# Designing a minibinder for a fungal ubiquitin-like protease domain

A tryptophan on a beta strand marks this site, alongside a loop rich in hydrophobic residues and a helix bearing acidic side chains. The target is a ubiquitin-like protease family profile domain-containing protein from Russulales, possibly just one domain of it. Every structure and outcome here is a computer prediction, with nothing measured in the laboratory.

Target sequence: MSSRQAQLPLIVAQYPITGHLRRSEHWALVVLQSRMVGRIFELRGNSDSFTYIAEDTRTFERSPDLRGGCQVGWVAPDAVEWLTQRIAAIPVVRNDRNWDCQNWMLAVLQLLKGDQLVFPYVAEGWLRQELRADLERSERGEDTVEERLFP

Starting binder, 73 residues: MSKKEELIEALEEFRPEIESWFPTIKGAEAFRAMLETMSVSQLRRFLKGLESYAEDNGDEKLLRKYRRFVRRR

This is the structural model for those sequences.
Amino acid sequence: MSSRQAQLPLIVAQYPITGHLRRSEHWALVVLQSRMVGRIFELRGNSDSFTYIAEDTRTFERSPDLRGGCQVGWVAPDAVEWLTQRIAAIPVVRNDRNWDCQNWMLAVLQLLKGDQLVFPYVAEGWLRQELRADLERSERGEDTVEERLFP
Amino acid sequence: MSKKEELIEALEEFRPEIESWFPTIKGAEAFRAMLETMSVSQLRRFLKGLESYAEDNGDEKLLRKYRRFVRRR
Repeated sequence: MSSRQAQLPLIVAQYPITGHLRRSEHWALVVLQSRMVGRIFELRGNSDSFTYIAEDTRTFERSPDLRGGCQVGWVAPDAVEWLTQRIAAIPVVRNDRNWDCQNWMLAVLQLLKGDQLVFPYVAEGWLRQELRADLERSERGEDTVEERLFP
Repeated sequence: MSKKEELIEALEEFRPEIESWFPTIKGAEAFRAMLETMSVSQLRRFLKGLESYAEDNGDEKLLRKYRRFVRRR
């Protein structure tokens, strides 16, 4: 009975971004059923076309572009569809030079903190520090993304 | 004892505080099961996050408990 409600990890994952003057990384939110299978929530497009996309993945760990990730909370398995719609309610800002996928992610995390899905210590400074440390460990060859994300 | 087990045991000392954040976590068995799904790296972040939370919220009781815990190691 107790194992029926096992929570799924909620992770901010990092990917490289090219052609952006201010940012080196794209952020996506991921709920994982396994190392490979889950749902990715992200903002796609450019400043004038940003669109929220939620898509299932069966290849998460194998993505050659995955640069790291930070677990930020938990989600009940039966809440994943609710979560998909919840995030859709976040306003998408277009044509603002100071707004991008990272700003969107911070707004998502703030909302989900209020829903008690995200750890209460997750804030912009903490998250940026942890994600940068994650990248630096990879650059120094200390360990792998797999070792840092999965048991 | 493995590094992961050490971190889980450390976090279990803070179960009452962490349970207050997540009303769906009930009891020591469920709490430990959730921690076992986390990597060593994520567990370290979680433990460090307790200090950050206590500082940001002025939770002096939690901060003293955390600092006492750190001194014992």

In the starting model, binder Trp21, Phe22 and Phe46 together cover target Trp74 and the loop from Gln116 to Tyr121. Binder Ser39 and Gln42 hydrogen-bond to the target's backbone, while binder Arg45 and Lys48 pair with its acids. Each design mutates the binder and is compared with the best design so far.

## Threonine 37 to leucine, glutamine 42 to methionine, glycine 49 to tryptophan

How do greasier side chains fare in helices 2 and 3?

Result: The design is far less likely to bind, by the model, and has no reliable pose. Methionine cannot reproduce Gln42's hydrogen bonds to the backbone of target Gln71 and Arg148. Tryptophan may also crowd target Tyr121, which Gly49 only brushes.

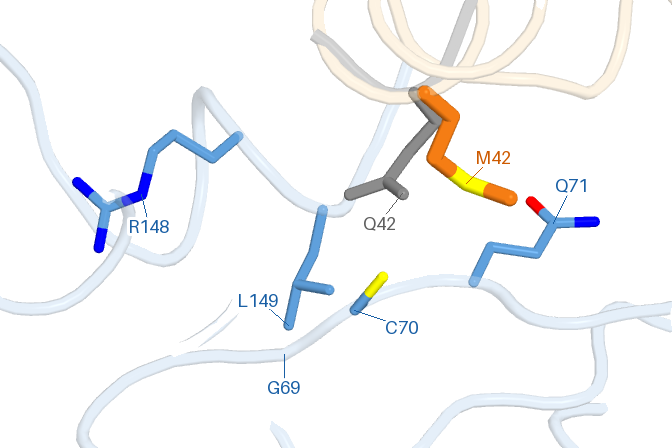
Glutamine 42 to methionine, overlaid on the earlier pose near target Gln71 and Arg148, with old side chains gray, new ones orange and target residues blue. Only one of the repeated predictions is pictured each time, with dashes for its possible hydrogen bonds; the text goes by what most predictions agree on, which may be fewer bonds.

## Proline 23 to arginine, isoleucine 25 to proline

What happens when the loop after helix 1 changes?

Result: The modelled interface improves, and both mutations are kept. Arg23 hydrogen-bonds to target Gln116, where proline only packs. Position 25 leaves target Trp74 for target Ser3. The new bond or an altered loop shape could be responsible.

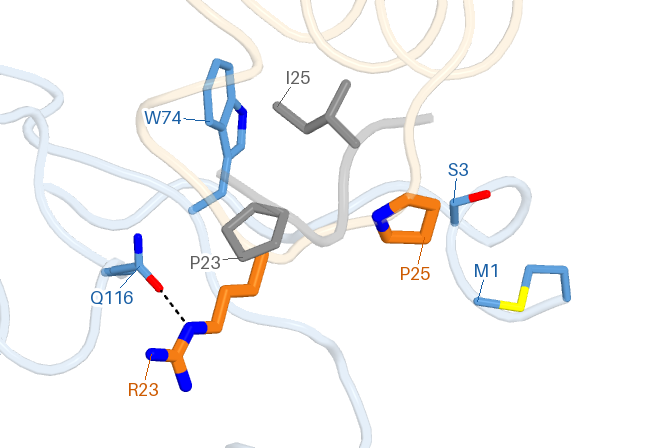
Proline 23 to arginine and isoleucine 25 to proline, with target Ser3, Trp74 and Gln116.

## Arginine 23 to proline, proline 25 to leucine

Does it matter where this loop's proline sits?

Result: The design underperforms in silico. Pro23 gives up the hydrogen bond to target Gln116, and Leu25 returns to target Trp74. The loop resembles the starting one, suggesting that the extra packing does not compensate.

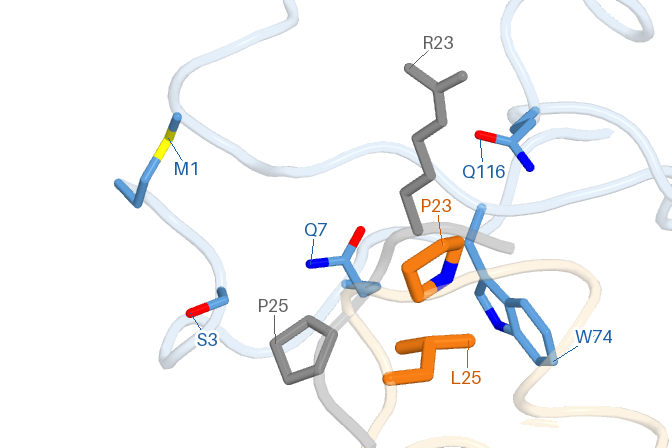
Arginine 23 to proline and proline 25 to leucine, with target Ser3, Trp74 and Gln116.

## Methionine 38 to glutamate, lysine 48 to asparagine

What follows from adding an acid and removing a base?

Result: The pair is predicted to diminish binding sharply, leaving no dependable pose. Loop residue Met38 packs against target Gln71 and Trp74, where a charge may be costly to bury. In helix 3, asparagine cannot keep Lys48's salt bridge to target Glu130.

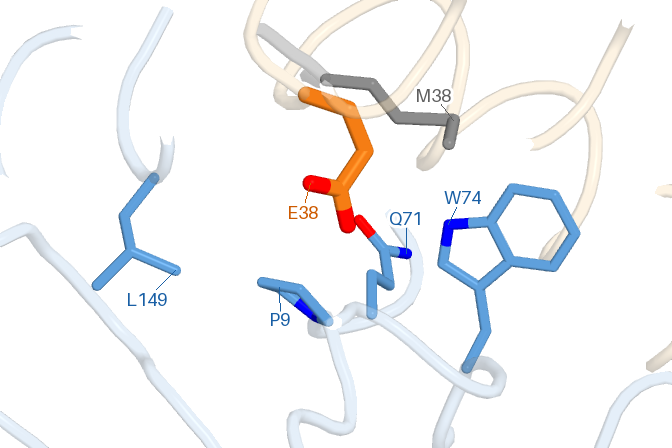
Methionine 38 to glutamate, overlaid on the earlier pose near target Gln71 and Trp74.

## Serine 41 to histidine, serine 52 to isoleucine

How does helix 3 respond to two larger side chains?

Result: The design comes out ahead in the prediction, and both mutations carry forward. His41 keeps serine's contact with target Arg148, reaches Arg137 and hydrogen-bonds to Asp134. Ser52 only grazes target Trp126, whereas Ile52 sets a hydrophobic surface against target Tyr121, which binder Tyr53 leaves.

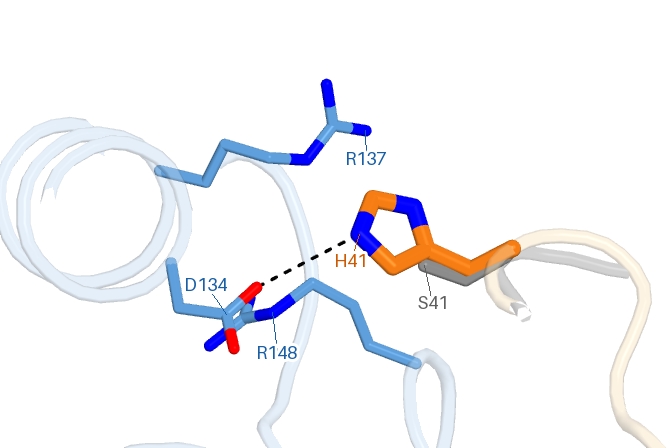
Serine 41 to histidine, with target Asp134, Arg137 and Arg148.

## Serine 20 to aspartate, alanine 30 to leucine

What do these mutations in helices 1 and 2 do?

Result: The modelled interface deteriorates badly, and the binder's placement becomes uncertain. Ser20 hardly meets target Gln116 and Ala30 has no consistent partner, so the contacts do not explain this.

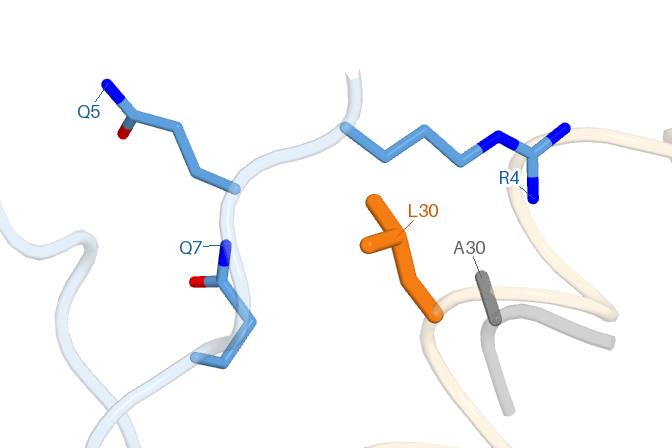
Alanine 30 to leucine, overlaid on the earlier pose near target Arg4, Gln5 and Gln7.

## Phenylalanine 22 to leucine, arginine 23 to threonine, glutamine 42 to leucine

How does the binder take changes in both its first loop and helix 3?

Result: It falls far behind in the prediction, without a trustworthy pose. Leucine may fit target Trp74 and Phe119 less well than Phe22 does. Leu42 cannot make glutamine's hydrogen bonds to the backbone of target Gly69, Gln71 and Arg148. Arg23 by now only skims target Gln116.

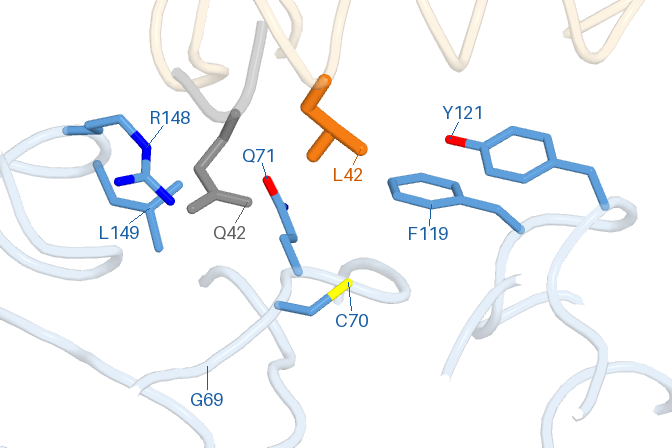
Glutamine 42 to leucine, with target Gly69, Gln71 and Arg148.

## Leucine 35 to serine, histidine 41 to leucine

What if helix 2 loses a leucine and helix 3 gains one?

Result: Predicted binding is about level, and neither mutation is adopted. Position 35 stays marginal. Leu41 still packs against target Arg148 but loses Asp134 and Arg137. Histidine's hydrogen bond therefore looks dispensable, although new packing by binder Ala33 on target Gln7 and Trp74 could mask a cost.

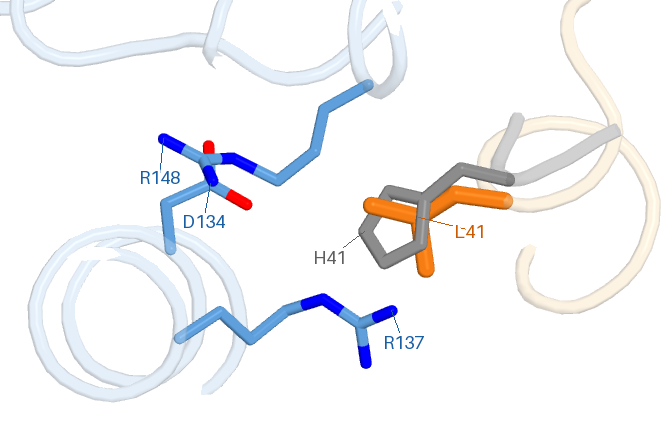
Histidine 41 to leucine, with target Asp134, Arg137 and Arg148.

## Tryptophan 21 to asparagine, phenylalanine 22 to methionine, arginine 45 to methionine

What comes of replacing two aromatics and an arginine?

Result: Binding becomes much less likely, by the model, which settles on no pose. Asparagine lacks the ring Trp21 lays against target Pro120 and Tyr121. Neutral methionine forfeits Arg45's salt bridges to target Glu130 and Asp134. Met22's own effect cannot be separated from these.

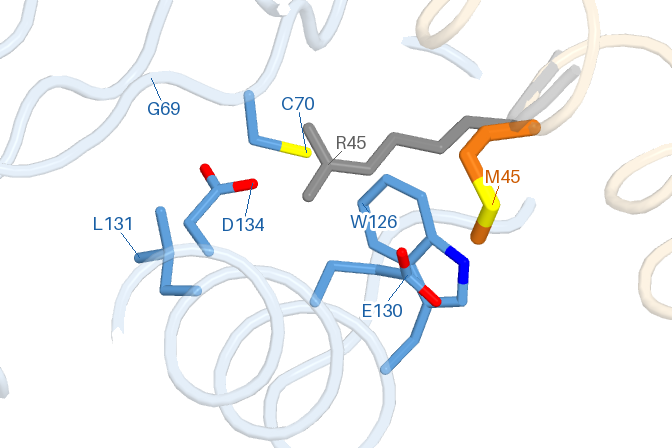
Arginine 45 to methionine, overlaid on the earlier pose near target Glu130 and Asp134.

## Lysine 4 to leucine, phenylalanine 22 to isoleucine, serine 39 to threonine

How do branched side chains fare in helix 1 and the loops?

Result: The design greatly underperforms in silico, with no credible pose. Ser39 hydrogen-bonds to the backbone of target Arg148, snug against Leu149 and Phe150, where threonine's methyl may not fit. Isoleucine could also sit poorly on target Trp74 and Phe119. Binder Lys4 scarcely reaches the target.

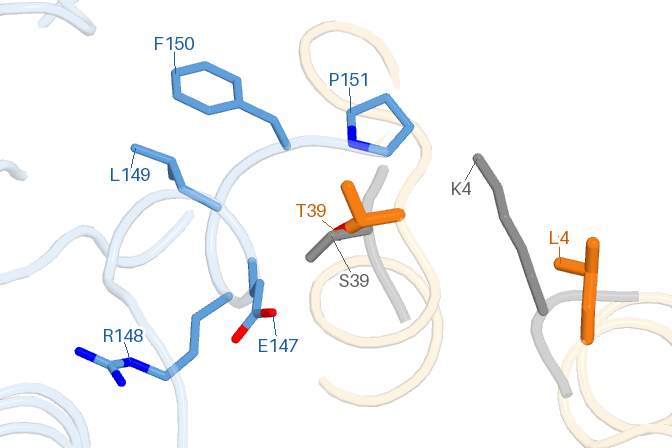
Serine 39 to threonine and lysine 4 to leucine, overlaid on the earlier pose near target Arg148 to Pro151.

## Serine 20 to histidine, serine 39 to tyrosine

What happens when rings replace these serines?

Result: The modelled interface deteriorates severely, and no clear pose emerges. Tyrosine's hydroxyl lies too far out to copy Ser39's bond to the backbone of target Arg148, and its ring may clash. His20, near target Gln116, could contribute too.

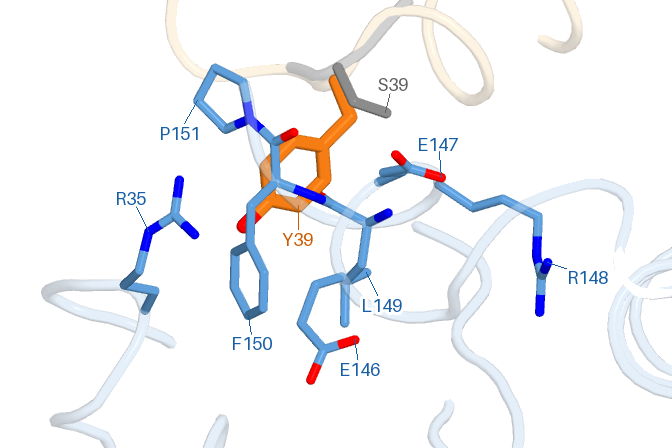
Serine 39 to tyrosine, overlaid on the earlier pose near target Arg148, Leu149 and Phe150.

## Arginine 23 to alanine, arginine 45 to lysine, isoleucine 52 to glutamate

How does redistributing charge affect the design?

Result: It comes out behind in the prediction. Lys45 preserves the salt bridges to target Glu130 and Asp134 but loses the hydrogen bond to Gly69's backbone. Glu52 leaves target Tyr121 for Trp126, giving up a hydrophobic contact. Ala23 gains a backbone hydrogen bond with target Gln116, apparently too little to compensate.

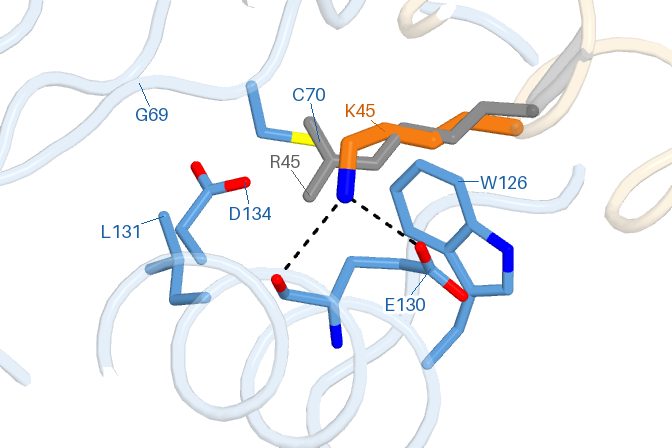
Arginine 45 to lysine, with target Gly69, Glu130 and Asp134.

## Tryptophan 21 to aspartate, phenylalanine 22 to asparagine

What do small polar residues do where helix 1 ends?

Result: They are predicted to diminish binding drastically, and the pose is unresolved. The original rings cover target Trp74, Phe119, Pro120 and Tyr121. Short polar groups probably shield that hydrophobic surface poorly.

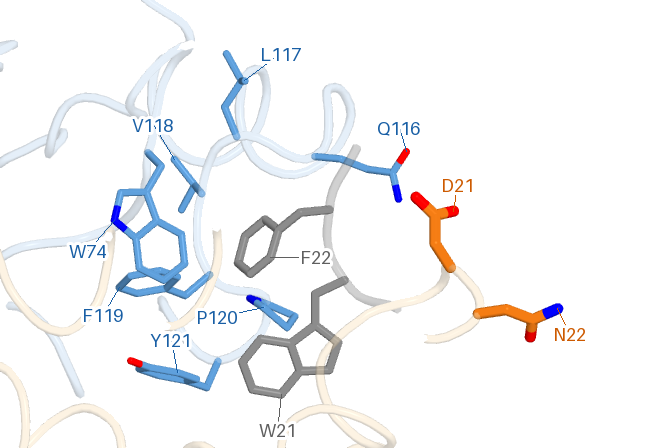
Tryptophan 21 to aspartate and phenylalanine 22 to asparagine, overlaid on the earlier pose near target Trp74 and Phe119 to Tyr121.

## Phenylalanine 22 to methionine, methionine 34 to phenylalanine, leucine 50 to isoleucine

What comes of exchanging one hydrophobic side chain for another at three positions?

Result: The design outperforms the best design so far in silico, and all three mutations stay. The pose shifts. Flexible Met22 keeps target Trp74 and Phe119 and adds Gln116, Leu117 and Val118. In helix 2, Phe34 takes over methionine's packing on target Gln7 and Trp74, while Ile50 just brushes target Tyr121.

Binder Arg23 gains hydrogen bonds to target Trp74 and Asp115, and the backbone bond to target Gln116 passes from binder Trp21 to Ser20. No single mutation can be credited, but Met22 looks unlikely to explain the earlier collapse alongside Asn21 and Met45.

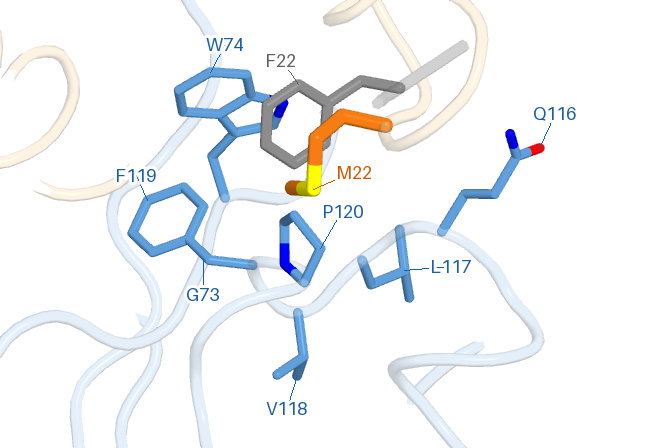
Phenylalanine 22 to methionine, with target Trp74 and Gln116 to Phe119.

## Glutamate 19 to asparagine, arginine 23 to isoleucine

How does the design fare without these two charges?

Result: It is far less likely to bind, by the model, and lacks a convincing pose. Isoleucine cannot replace the bond from Arg23's side chain to the backbone of target Asp115, and may distort the loop's own backbone bonds. Glu19, in helix 1, makes little contact.

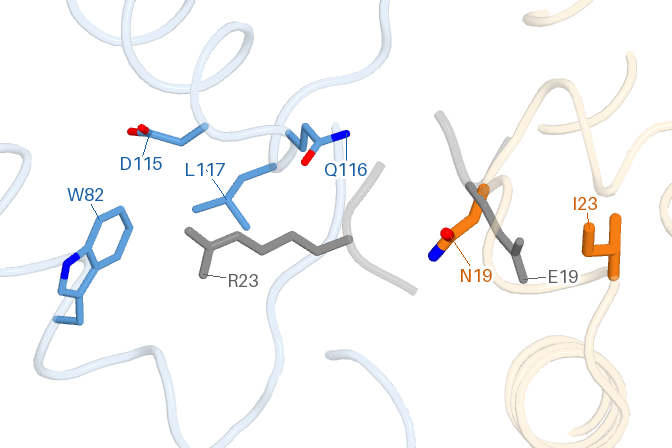
Arginine 23 to isoleucine and glutamate 19 to asparagine, overlaid on the earlier pose near target Asp115, Gln116 and Leu117.

## Arginine 23 to lysine, phenylalanine 34 to leucine, phenylalanine 46 to tyrosine

What is the effect of three chemically conservative swaps?

Result: The modelled interface deteriorates steeply, leaving the pose in doubt. All three original residues contact target Trp74. Lysine has fewer hydrogen-bond donors, leucine offers less surface, and tyrosine may bury a hydroxyl where Phe46 meets target Phe119 and Tyr121. Any could be responsible.

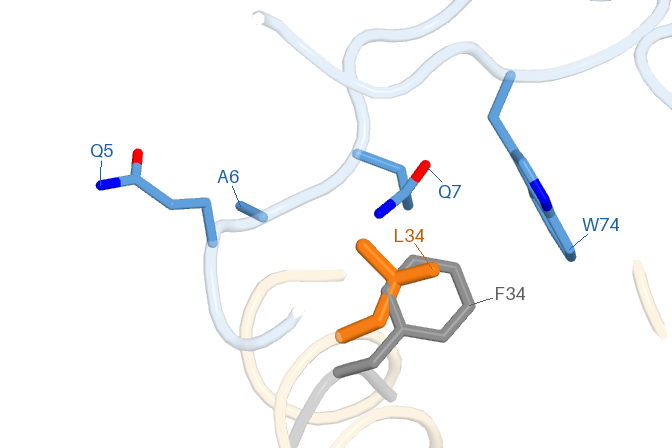
Phenylalanine 34 to leucine, overlaid on the earlier pose near target Gln7 and Trp74.

## Arginine 45 to histidine, isoleucine 52 to tyrosine

How do two more rings suit helix 3?

Result: The design lands far behind in the prediction. Both new rings pack against target Tyr121 and Trp126, but Arg45's salt bridge to target Glu130 disappears, as does binder Gln42's contact with target Gln71. Histidine is shorter and mostly neutral, so the charge pair may matter more than the added packing.

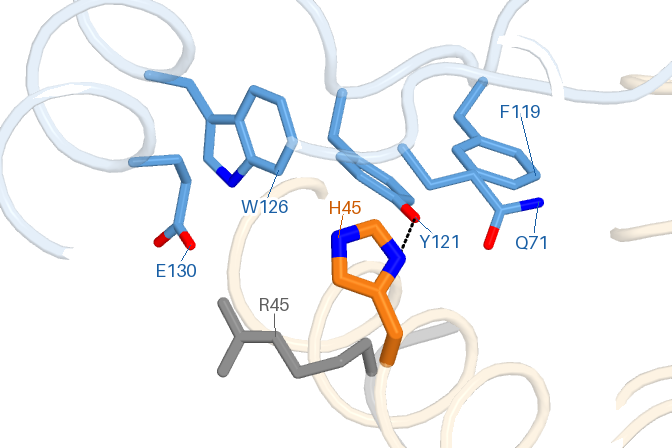
Arginine 45 to histidine, with target Tyr121, Trp126 and Glu130.

## Serine 39 to asparagine, tyrosine 53 to glutamine

What if amides replace two hydroxyl-bearing side chains?

Result: The pair is predicted to diminish binding greatly, with no firm pose. Asparagine may be too large for Ser39's niche by target Arg148, Leu149 and Pro151. In helix 3, glutamine removes the ring that Tyr53 rests on target Pro120 and Tyr121.

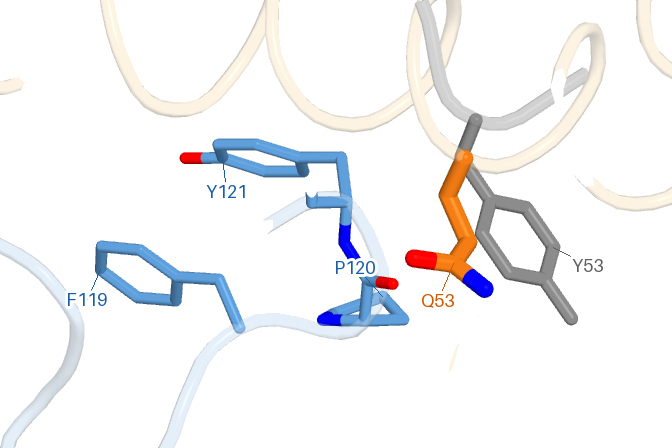
Tyrosine 53 to glutamine, overlaid on the earlier pose near target Pro120 and Tyr121.

## Threonine 24 to tryptophan, threonine 37 to valine, glutamine 42 to tyrosine

How do two large aromatics and a valine fare?

Result: The design underperforms heavily in silico, and its pose shifts. Despite its size, loop residue Trp24 loses most of threonine's contact with target Trp74, and Val37 leaves target Ala6. Tyr42 adds target Arg148 to Gln71 and Leu149, but binder Arg23 loses its bond to target Trp74. The extra bulk plausibly displaces the loop.

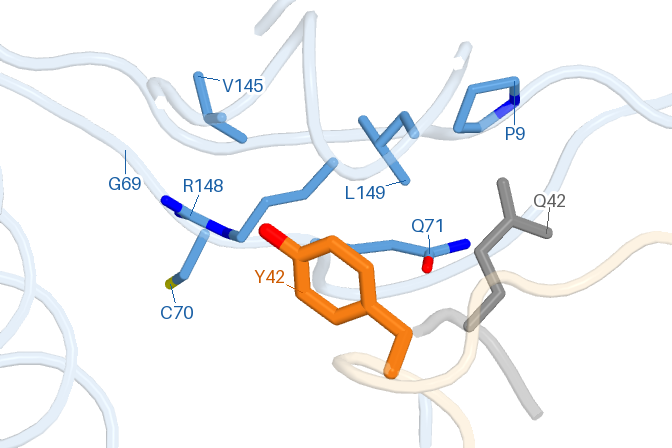
Glutamine 42 to tyrosine, with target Gln71, Arg148 and Leu149.

## The best design overall

The best design carries Met22, Arg23, Pro25, Phe34, His41, Ile50 and Ile52. By the model, it is far more likely to bind than the starting design, and its interface is predicted with confidence.

Final binder: MSKKEELIEALEEFRPEIESWMRTPKGAEAFRAFLETMSVHQLRRFLKGIEIYAEDNGDEKLLRKYRRFVRRR

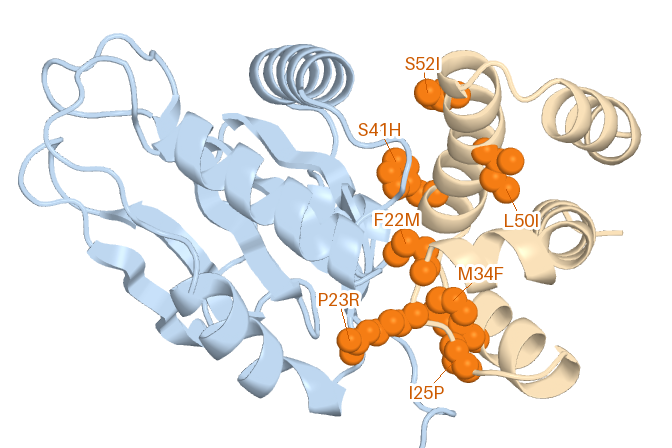
The final complex, with the target pale blue, the binder pale orange and side chains that differ from the start as orange spheres.

## What this target wants from a binder

The predictions favor hydrophobic cover over target Trp74 and the Gln116 to Tyr121 loop. Binder Met22, Phe34, Met38 and Phe46 surround the tryptophan, while Trp21, Ile52 and Tyr53 cover target Pro120 and Tyr121.

Around that patch, they favor arginine at binder position 23 for hydrogen bonding, a small serine at 39 for the backbone of target Arg148, glutamine at 42 beside target Gln71, and arginine at 45 opposite target Glu130. Position 41 appears more tolerant, accepting histidine or leucine.

Since every design combines mutations, these preferences remain inferences. The predictions argue against short polar or acidic residues on the hydrophobic patch, anything larger than serine at 39, loss of positive charge at 45, and bulky aromatics at 24 and 42 together.